The target was the FKBP-type PPIase domain of bovine peptidyl-prolyl cis-trans isomerase FKBP9: GDFLRYHYNGTLLDGTFFDSSYSRNRTFDTYIGQGYVIPGIDEGLLGVCIGEKRRIVVPPHLGYGEEGRGNIPGSAVLVFDIHVIDFH

The starting design was a 92-residue minibinder: HKSLREIIEELQDEIDDLLLDLAKVVKKAQKADKKKFKKYAKRADYYISEIKKRVEAIENSELAEEYSGSLAWFVANMERMRRVLKEKAESQ

A model of the two together, with the target as the first chain:
Amino acid sequence: GDFLRYHYNGTLLDGTFFDSSYSRNRTFDTYIGQGYVIPGIDEGLLGVCIGEKRRIVVPPHLGYGEEGRGNIPGSAVLVFDIHVIDFH
Amino acid sequence: HKSLREIIEELQDEIDDLLLDLAKVVKKAQKADKKKFKKYAKRADYYISEIKKRVEAIENSELAEEYSGSLAWFVANMERMRRVLKEKAESQ
């Protein structure tokens, strides 16, 4: 399967939270490997299993780039802690 | 009487629904021939417009900064799917 339901926590290298699916009480549901999400996540979730917890470290060029976005500064390395709930 | 937080949370739920709908239609568009692609791309544009409206509503609220990380996630993923559609259109 290529469709995934997962929870994520996003932090900067210093541990500052910037986003979380847990704070919305809802998994993020998407197709992986298709280019539908930021590249660091799309590539980082390849080969994942149901129930797996995976830490993905995303360099800026695979995340929000030199400009950043919102409260995420430019050229940020992002840390995503993923918990895969389901796929099919 | 809904609080501002409750309104924003509902907008976020709607954005998540729209992002999922967008993903489904983009996947159909990638498999489509030229005629069907145009139909699915138009539907995708509708979902993109609806996402942008809701993102803007949150950005214009008094709590915008608190939600800026979620908005970055929503917008970045919407833009990635928009890129997929554009690349498919150019390859036809």
């Amino acid at each position: 399967g290529d469709f995934l339901r997962y929870h994520y926590n996003g932090t900067l290298l210093d541990g500052t939270f910037f986003d979380s699916s847990y704070s919305r009480n809802r998994t993020f549901d998407t197709y992986i490997g298709q280019g539908y999400v930021i590249p660091g996540i799309d590539e980082g979730l390849l080969g994942v299993c149901i129930g797996e917890k995976r830490r993905i470290v995303v360099p800026p060029h695979l995340g929000y780039g030199e400009e950043g976005r919102g409260n995420i500064p430019g050229s940020a390395v992002l840390v995503f802690d993923i918990h895969v709930i389901d796929f099919h | 009487h809904k609080s501002l937080r409750e309104i924003i949370e509902e907008l976020q739920d709607e954005i998540d629904d729209l992002l999922l709908d967008l993903a489904k239609v983009v996947k159909k568009a990638q498999k489509a021939d030229k005629k069907k692609f145009k139909k699915y791309a138009k539907r995708a544009d509708y979902y993109i417009s609806e996402i942008k409206k809701r993102v803007e509503a949150i950005e214009n609220s008094e709590l915008a900064e608190e939600y800026s990380g979620s908005l970055a996630w929503f917008v970045a993923n919407m833009e990635r799917m928009r890129r997929v559609l554009k690349e498919k259109a150019e390859s036809q």

The site centred on a hydrophobic pocket formed by target Y8, F28, I38, I41 and F80, with Y64 nearby. Around it lay the target's Y36 loop and the positive charges of R24, R26 and R69. The binder's third helix covered the pocket, while its first helix ran alongside, from target R24 to Y36. All structures and outcomes here were computed, with each effect obtained by comparing predicted interfaces, and nothing was measured.

The first mutant combined L19V, E65R, S70E and A76G. Binder L19 had rested on target F28, E65 had grazed N71, S70 had hydrogen-bonded to D19 and R24, and A76 had touched Y64. Predicted binding was much weaker, and no reliable complex emerged. A glutamate beside target D19 or a helix-loosening glycine could have been responsible.

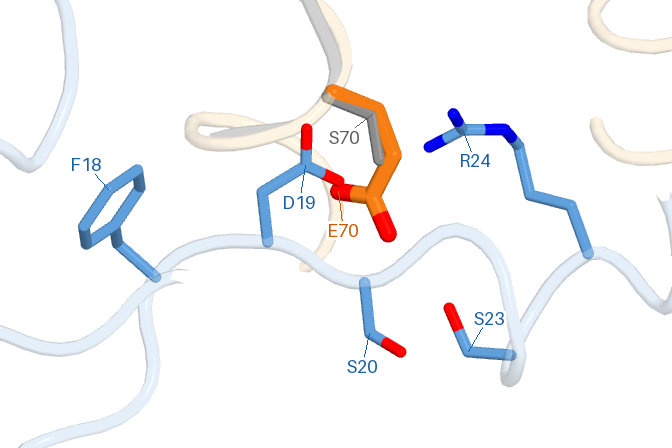
S70E overlaid on the earlier pose near target D19 and R24, with the old side chain gray, the new one orange and target residues blue. Each close-up shows one of several predicted models, with close polar atoms joined by dashes; the text follows the consensus of the predictions, so the two can differ.

Next came D13T, V26I, K27W and V84M. The backbone of binder D13 had hydrogen-bonded to target R26. V26, K27 and V84 had all met target Y36, with K27 also reaching D2 and Y31. The predicted effect was strongly negative, leaving the binder's placement uncertain. Three larger side chains may have crowded the Y36 loop.

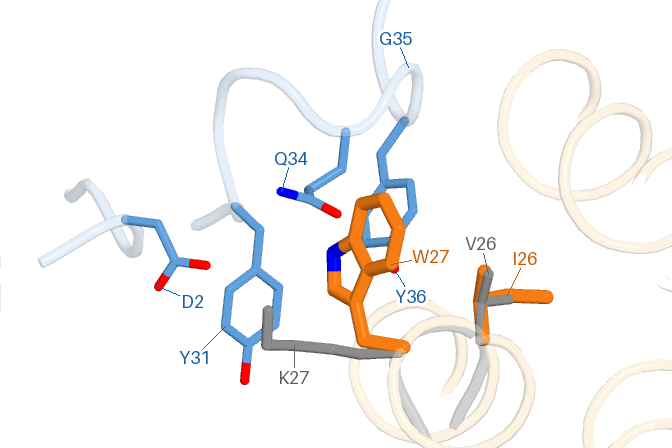
K27W and V26I overlaid on the earlier pose near target D2, Y31 and Y36.

Q12A was paired with W73Y. Binder Q12 had lain against target R24, while W73 had filled the pocket and hydrogen-bonded to Y8. This mutant was a better predicted binder and became the best design so far. A12 only brushed target R24. Y73 kept most of the pocket packing and hydrogen-bonded to target Y6 and, through backbone, Y64. Tyrosine probably suited the pocket by combining a ring with a polar tip, although either change could have supplied the gain.

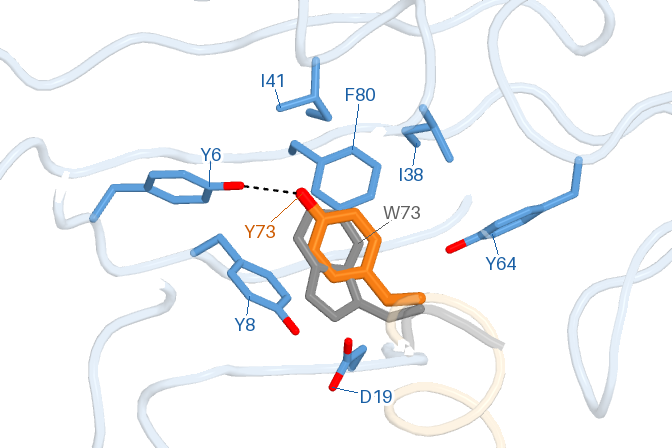
W73Y among target Y6, Y8, I38 and Y64.

L20R and S70R followed. Binder L20 had packed against target F3 and D29, and S70 had bridged D19 and R24. The pair was predicted to weaken binding greatly. R20 formed a salt bridge with target D29 and R70 with D19, but they also sat near target R26 and R24, respectively. Repulsion may have outweighed the new attractions.

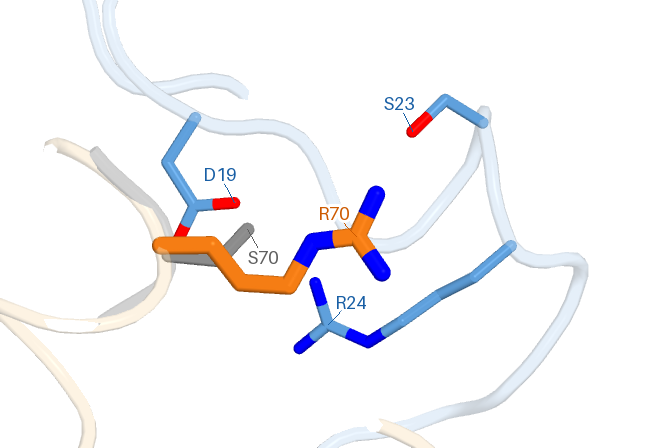
S70R beside target D19, S23 and R24.

Another mutant carried Y73L and V84A. Binder Y73 had occupied the pocket, and V84 had covered target G35 and Y36. It was a far poorer predicted binder. L73 still touched target Y8 and I38 but lost F28, F80 and the hydrogen bond to Y6, while A84 reached only Y36. Leucine likely left the aromatic pocket underfilled.

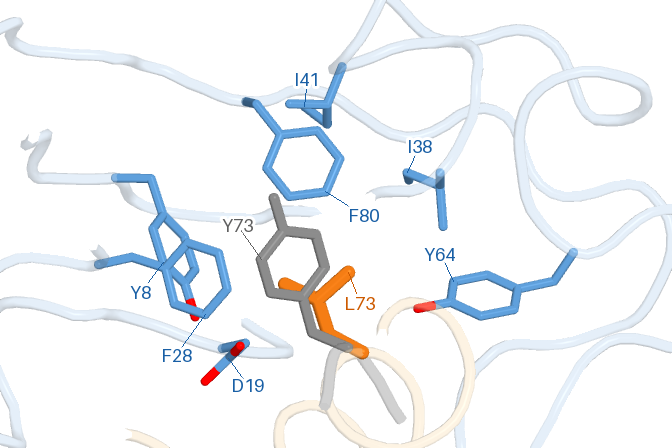
Y73L among target Y8, F28, I38 and F80.

D16N, D17Y, R80S and M81Y were made together. Binder D16 had formed salt bridges with target R24 and R26, and D17 with R26. R80 had lain across target Y36, V37 and P39, and M81 against Y36. Predicted binding fell steeply, with no dependable pose. Removing the acids that faced the target's arginines was one plausible cause.

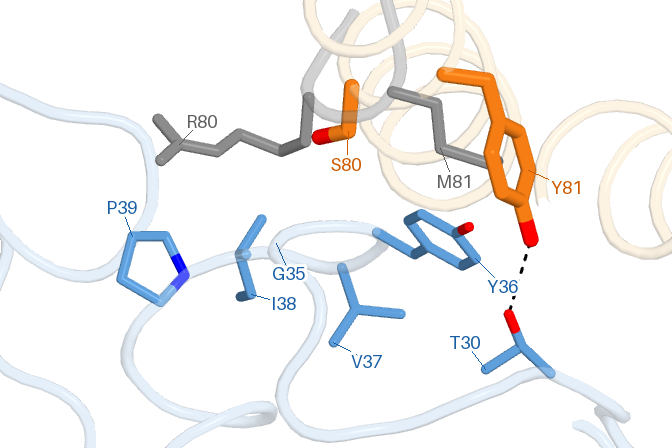
R80S and M81Y near target Y36, V37 and P39.

The next set was K27F, E65K, N77E and R80K. Binder K27 had contacted target D2, Y31 and Y36, E65 had grazed N71, and R80 had covered the Y36 loop. N77 had touched target V37 and hydrogen-bonded to the I38 backbone. The predicted effect was severely negative, and the complex could not be modelled with confidence. Glutamate may have been costly beside the pocket, since it carries a charge and lacks asparagine's hydrogen-bond donor.

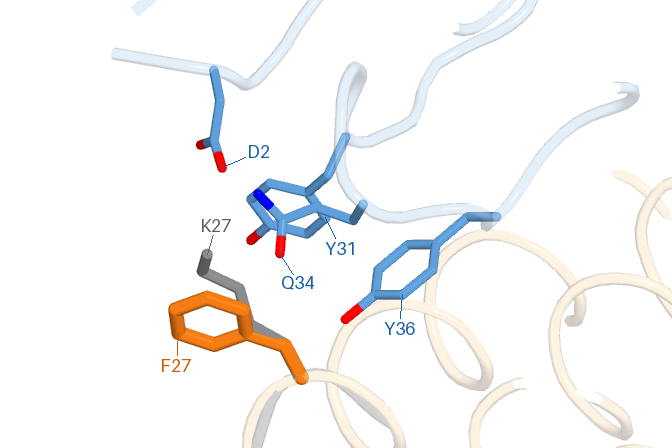
K27F overlaid on the earlier pose near target D2, Y31 and Y36.

D16S and Q30N shortened side chains in the first helix. Binder D16 had paired with target R24 and R26, and Q30 had hydrogen-bonded to Y36. These changes were predicted to weaken binding sharply, and no trustworthy arrangement was found. The lost charge, the shorter reach or both might explain this.

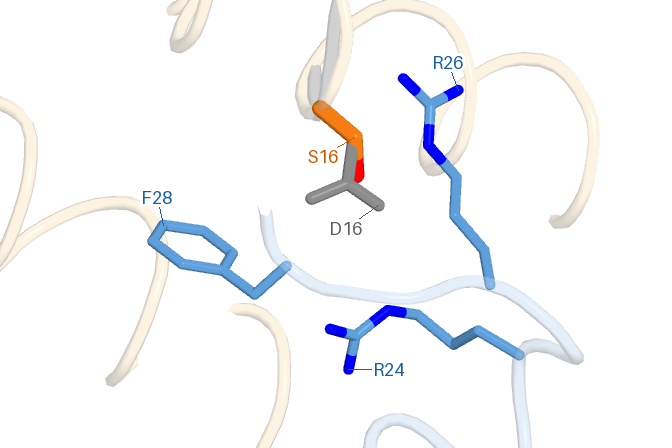
D16S overlaid on the earlier pose near target R24 and R26.

G69I and A72L enlarged small residues in the third helix. Binder G69 had skimmed target F18, D19 and N71, and A72 had touched R69. The mutant was a much poorer predicted binder, without a well-defined pose. The helix probably lay too close to the target here for this much bulk.

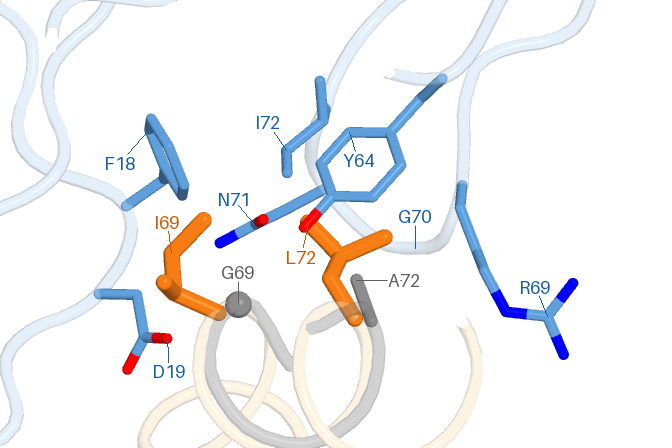
G69I and A72L overlaid on the earlier pose near target F18, R69 and N71.

K27H, Y73W, R80Q and R82Q came next. Binder K27 had paired with target D2 and met Y31 and Y36, Y73 had sat in the pocket, and R80 had spanned Y36, V37 and P39. R82 had no lasting contact. The predicted effect was positive, and this became the best design so far, with A12 retained.

H27 gave up the salt bridge but packed against target Y31, Q34 and Y36, hydrogen-bonding to Y36. W73 regained target I41 and the hydrogen bond to Y8, Q80 added I38, and Q82 stayed clear. A closer fit to the loop and pocket may have helped, though no single change could be credited.

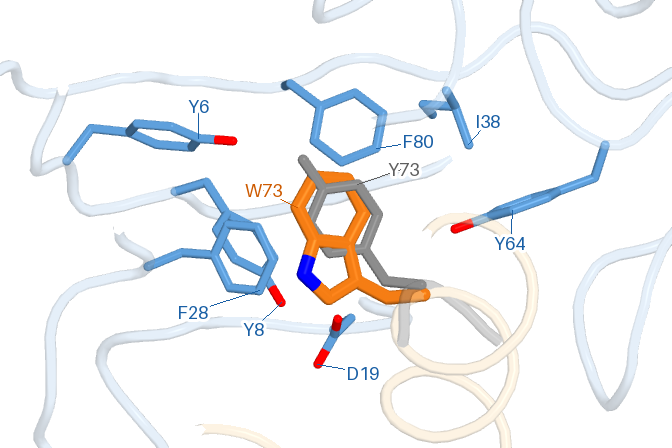
Y73W among target Y8, F28, I38 and F80.

E65D, G69E, E79Y and V84F were then introduced. Binder E65 and G69 had lightly touched target N71, with G69 also near F18 and D19. E79 had formed a salt bridge with target R69, and V84 had covered G35 and Y36. Predicted binding dropped greatly, and the pose was unresolved. Losing the salt bridge, placing an acid near target D19 or crowding the loop could each have contributed.

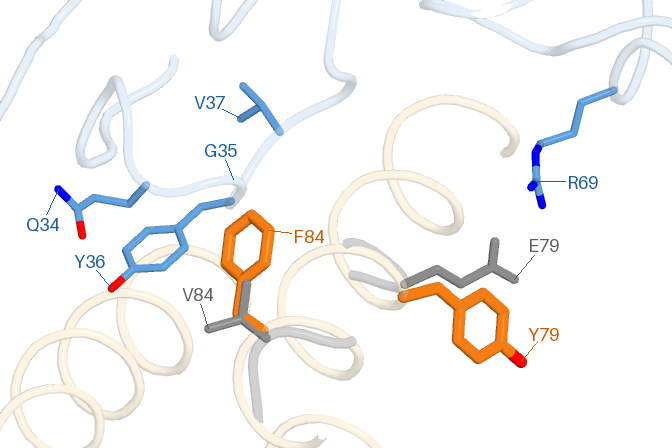
V84F and E79Y overlaid on the earlier pose near target Y36 and R69.

The following mutant held A12E, D16K, A72Y and N77Q. Binder A12 had brushed target R24, D16 had paired with R24, A72 had touched Y64 and R69, and N77 had bonded to the I38 backbone. It was a far poorer predicted binder. E12 made no stable contact, and K16 lost the salt bridge. Y72 spread onto target G68 and I72, and Q77 kept its hydrogen bond while adding F28. Charge reversal beside the target's arginines, or bulk at binder position 72, probably outweighed the added packing.

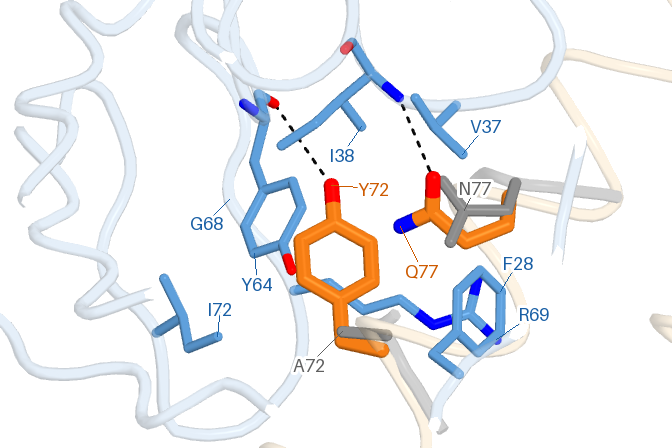
A72Y and N77Q near target V37, I38, Y64 and R69.

D16E was combined with H27R. Binder D16 had engaged target R24 and R26, and H27 had met Y31, Q34 and Y36. Predicted binding was essentially unchanged, so the earlier design was kept. E16 preserved the aspartate's contacts, while R27 lost target Q34 but restored the salt bridge to D2. These interactions apparently balanced out.

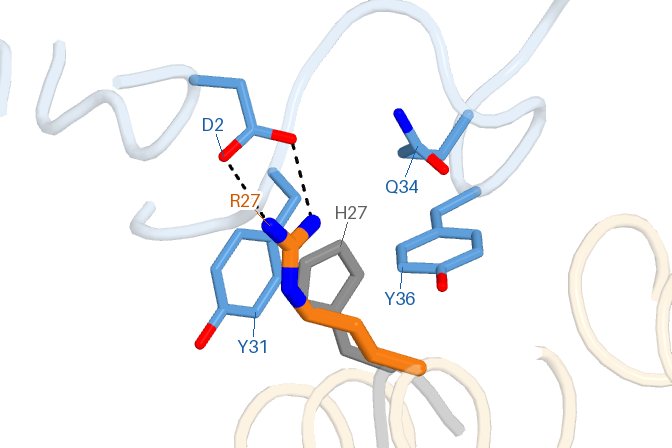
H27R near target D2, Y31, Q34 and Y36.

E65L, A72G, A76I and Q80G were tried together. Binder E65 had grazed target N71, A72 had touched Y64 and R69, A76 had touched Y64, and Q80 had stretched from Y36 to P39. The predicted effect was negative. I76 added target I38 and R69, but L65 had no steady partner and both glycines made only glancing contact. Glycine likely cost packing as well as helix stability.

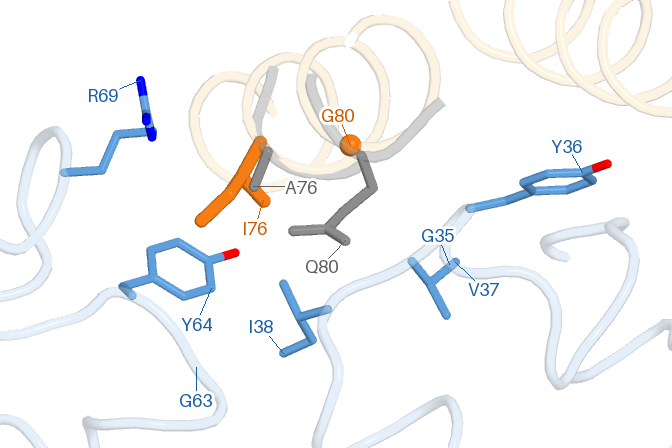
A76I and Q80G near target Y36, I38, Y64 and R69.

D16E returned, this time with V75A. Binder D16 had paired with target R24, and V75 had only skimmed R69. The predicted effect was neutral, and neither change was retained. E16 again held the salt bridge, and A75 remained marginal, suggesting that either acid served at position 16.

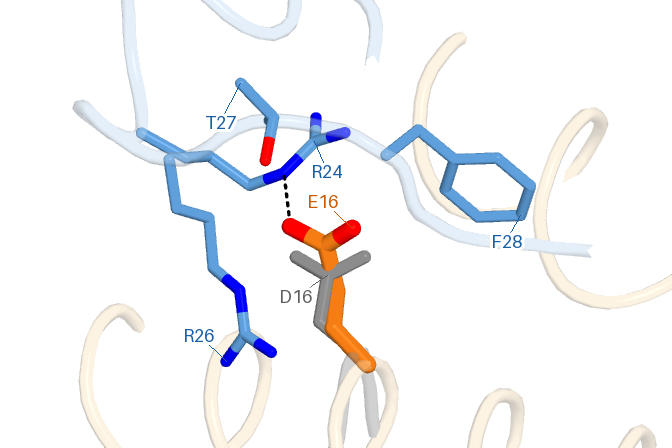
D16E beside target R24, R26 and F28.

Next were E65I, S68A, F74Y and N77R. Binder E65 had grazed target N71, S68 had hydrogen-bonded to its backbone, F74 had leaned on R24, and N77 had bonded to the I38 backbone. The set was predicted to weaken binding greatly. I65 made no steady contact, and Y74 hydrogen-bonded to target R24. A68 and R77 still packed against the target but lost their bonds to its backbone, which may have been important anchors.

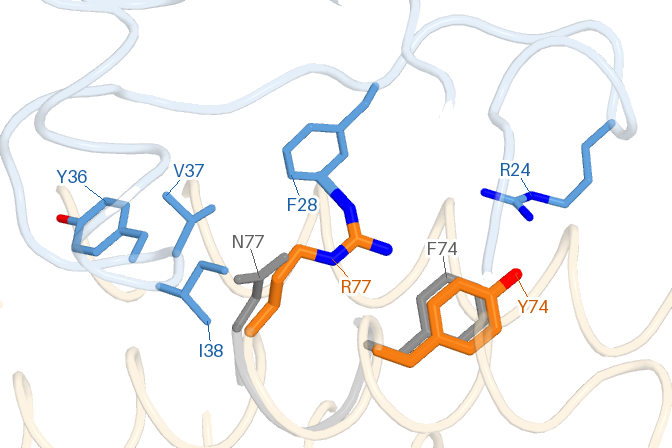
N77R and F74Y near target R24, F28, V37 and I38.

A12W, H27Y, S68L and S70Y each added bulk. Binder A12 had brushed target R24, H27 had hydrogen-bonded to Y36, and the serines had bonded to N71, D19 and R24. Predicted binding was far weaker, with no convincing complex. Large groups probably could not fit where the serines had sat.

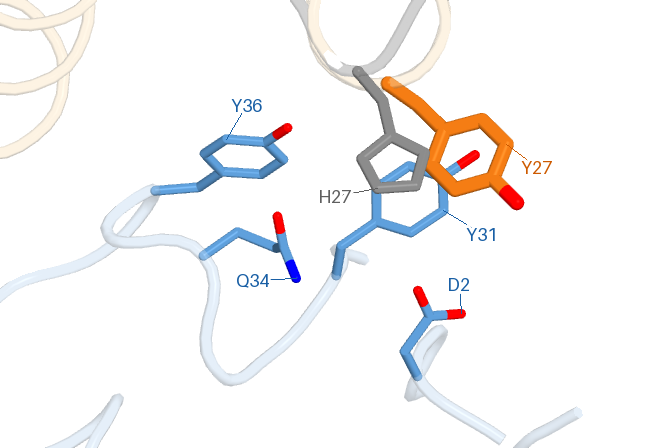
H27Y overlaid on the earlier pose near target Y31, Q34 and Y36.

L20R was tried with A76Y. Binder L20 had rested on target F3 and D29, and A76 on Y64. This was a much poorer predicted binder. R20 again paired with target D29 while approaching R26. Y76 added target I38 and P39, but binder H27 lost its hydrogen bond to Y36. Repulsion or a shift caused by the bulky ring might have been responsible.

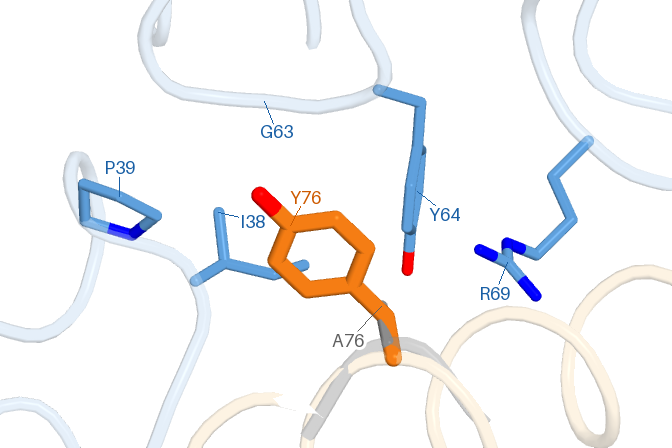
A76Y near target I38, P39 and Y64.

Q30Y was paired with W73F. Binder Q30 had hydrogen-bonded to target Q34 and Y36, and W73 had filled the pocket. The predicted effect was strongly negative. Y30 barely reached the loop, while F73 lost target I38 and the hydrogen bond to Y8, despite gaining a backbone-mediated bond to Y64. Unlike tryptophan and tyrosine, phenylalanine has no polar group on its ring, which may have compounded the losses at the loop.

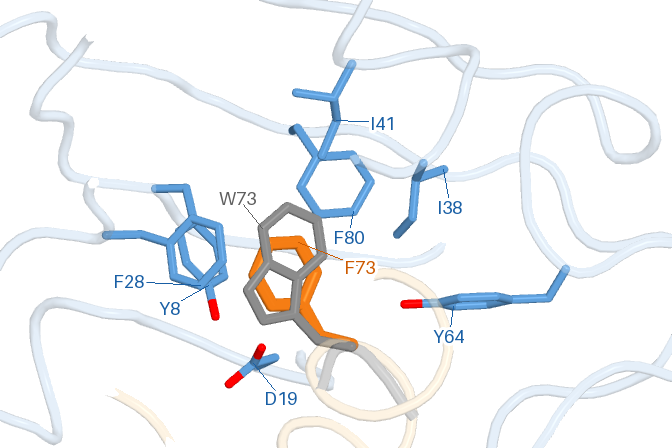
W73F among target Y8, F28, I38 and F80.

The best design overall carried Q12A, K27H, R80Q and R82Q, with W73 restored. It was a better predicted binder than the start, and its interface was modelled with confidence: HKSLREIIEELADEIDDLLLDLAKVVHKAQKADKKKFKKYAKRADYYISEIKKRVEAIENSELAEEYSGSLAWFVANMEQMQRVLKEKAESQ

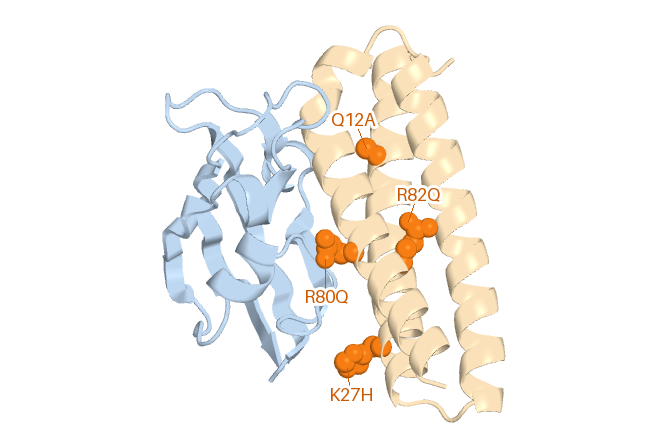
The whole final complex, with the target pale blue, the binder pale orange and side chains differing from the start as orange spheres.

For this target, the predictions favored an aromatic residue able to hydrogen-bond, tryptophan or tyrosine, at binder position 73 in the pocket. Around it they favored small residues at 69, 72 and 76, serines at 68 and 70, and N77 bonded to the target backbone. Acids at binder 16, 17 and 79 matched the target's arginines, and leucines at 19 and 20 covered target F28 and F3. The target's Y36 loop was best served by histidine or arginine at binder 27, glutamines at 30 and 80, and hydrophobic V26, M81 and V84.

The predictions argued against positive charges near target R24 and R26, bulk where the third helix lay close, and stripping contacting side chains down to glycine. Because every mutant combined changes, these preferences remained inferences. Extra contacts repeatedly accompanied weaker predicted binding, so fit and charge appeared to matter more than added contact alone.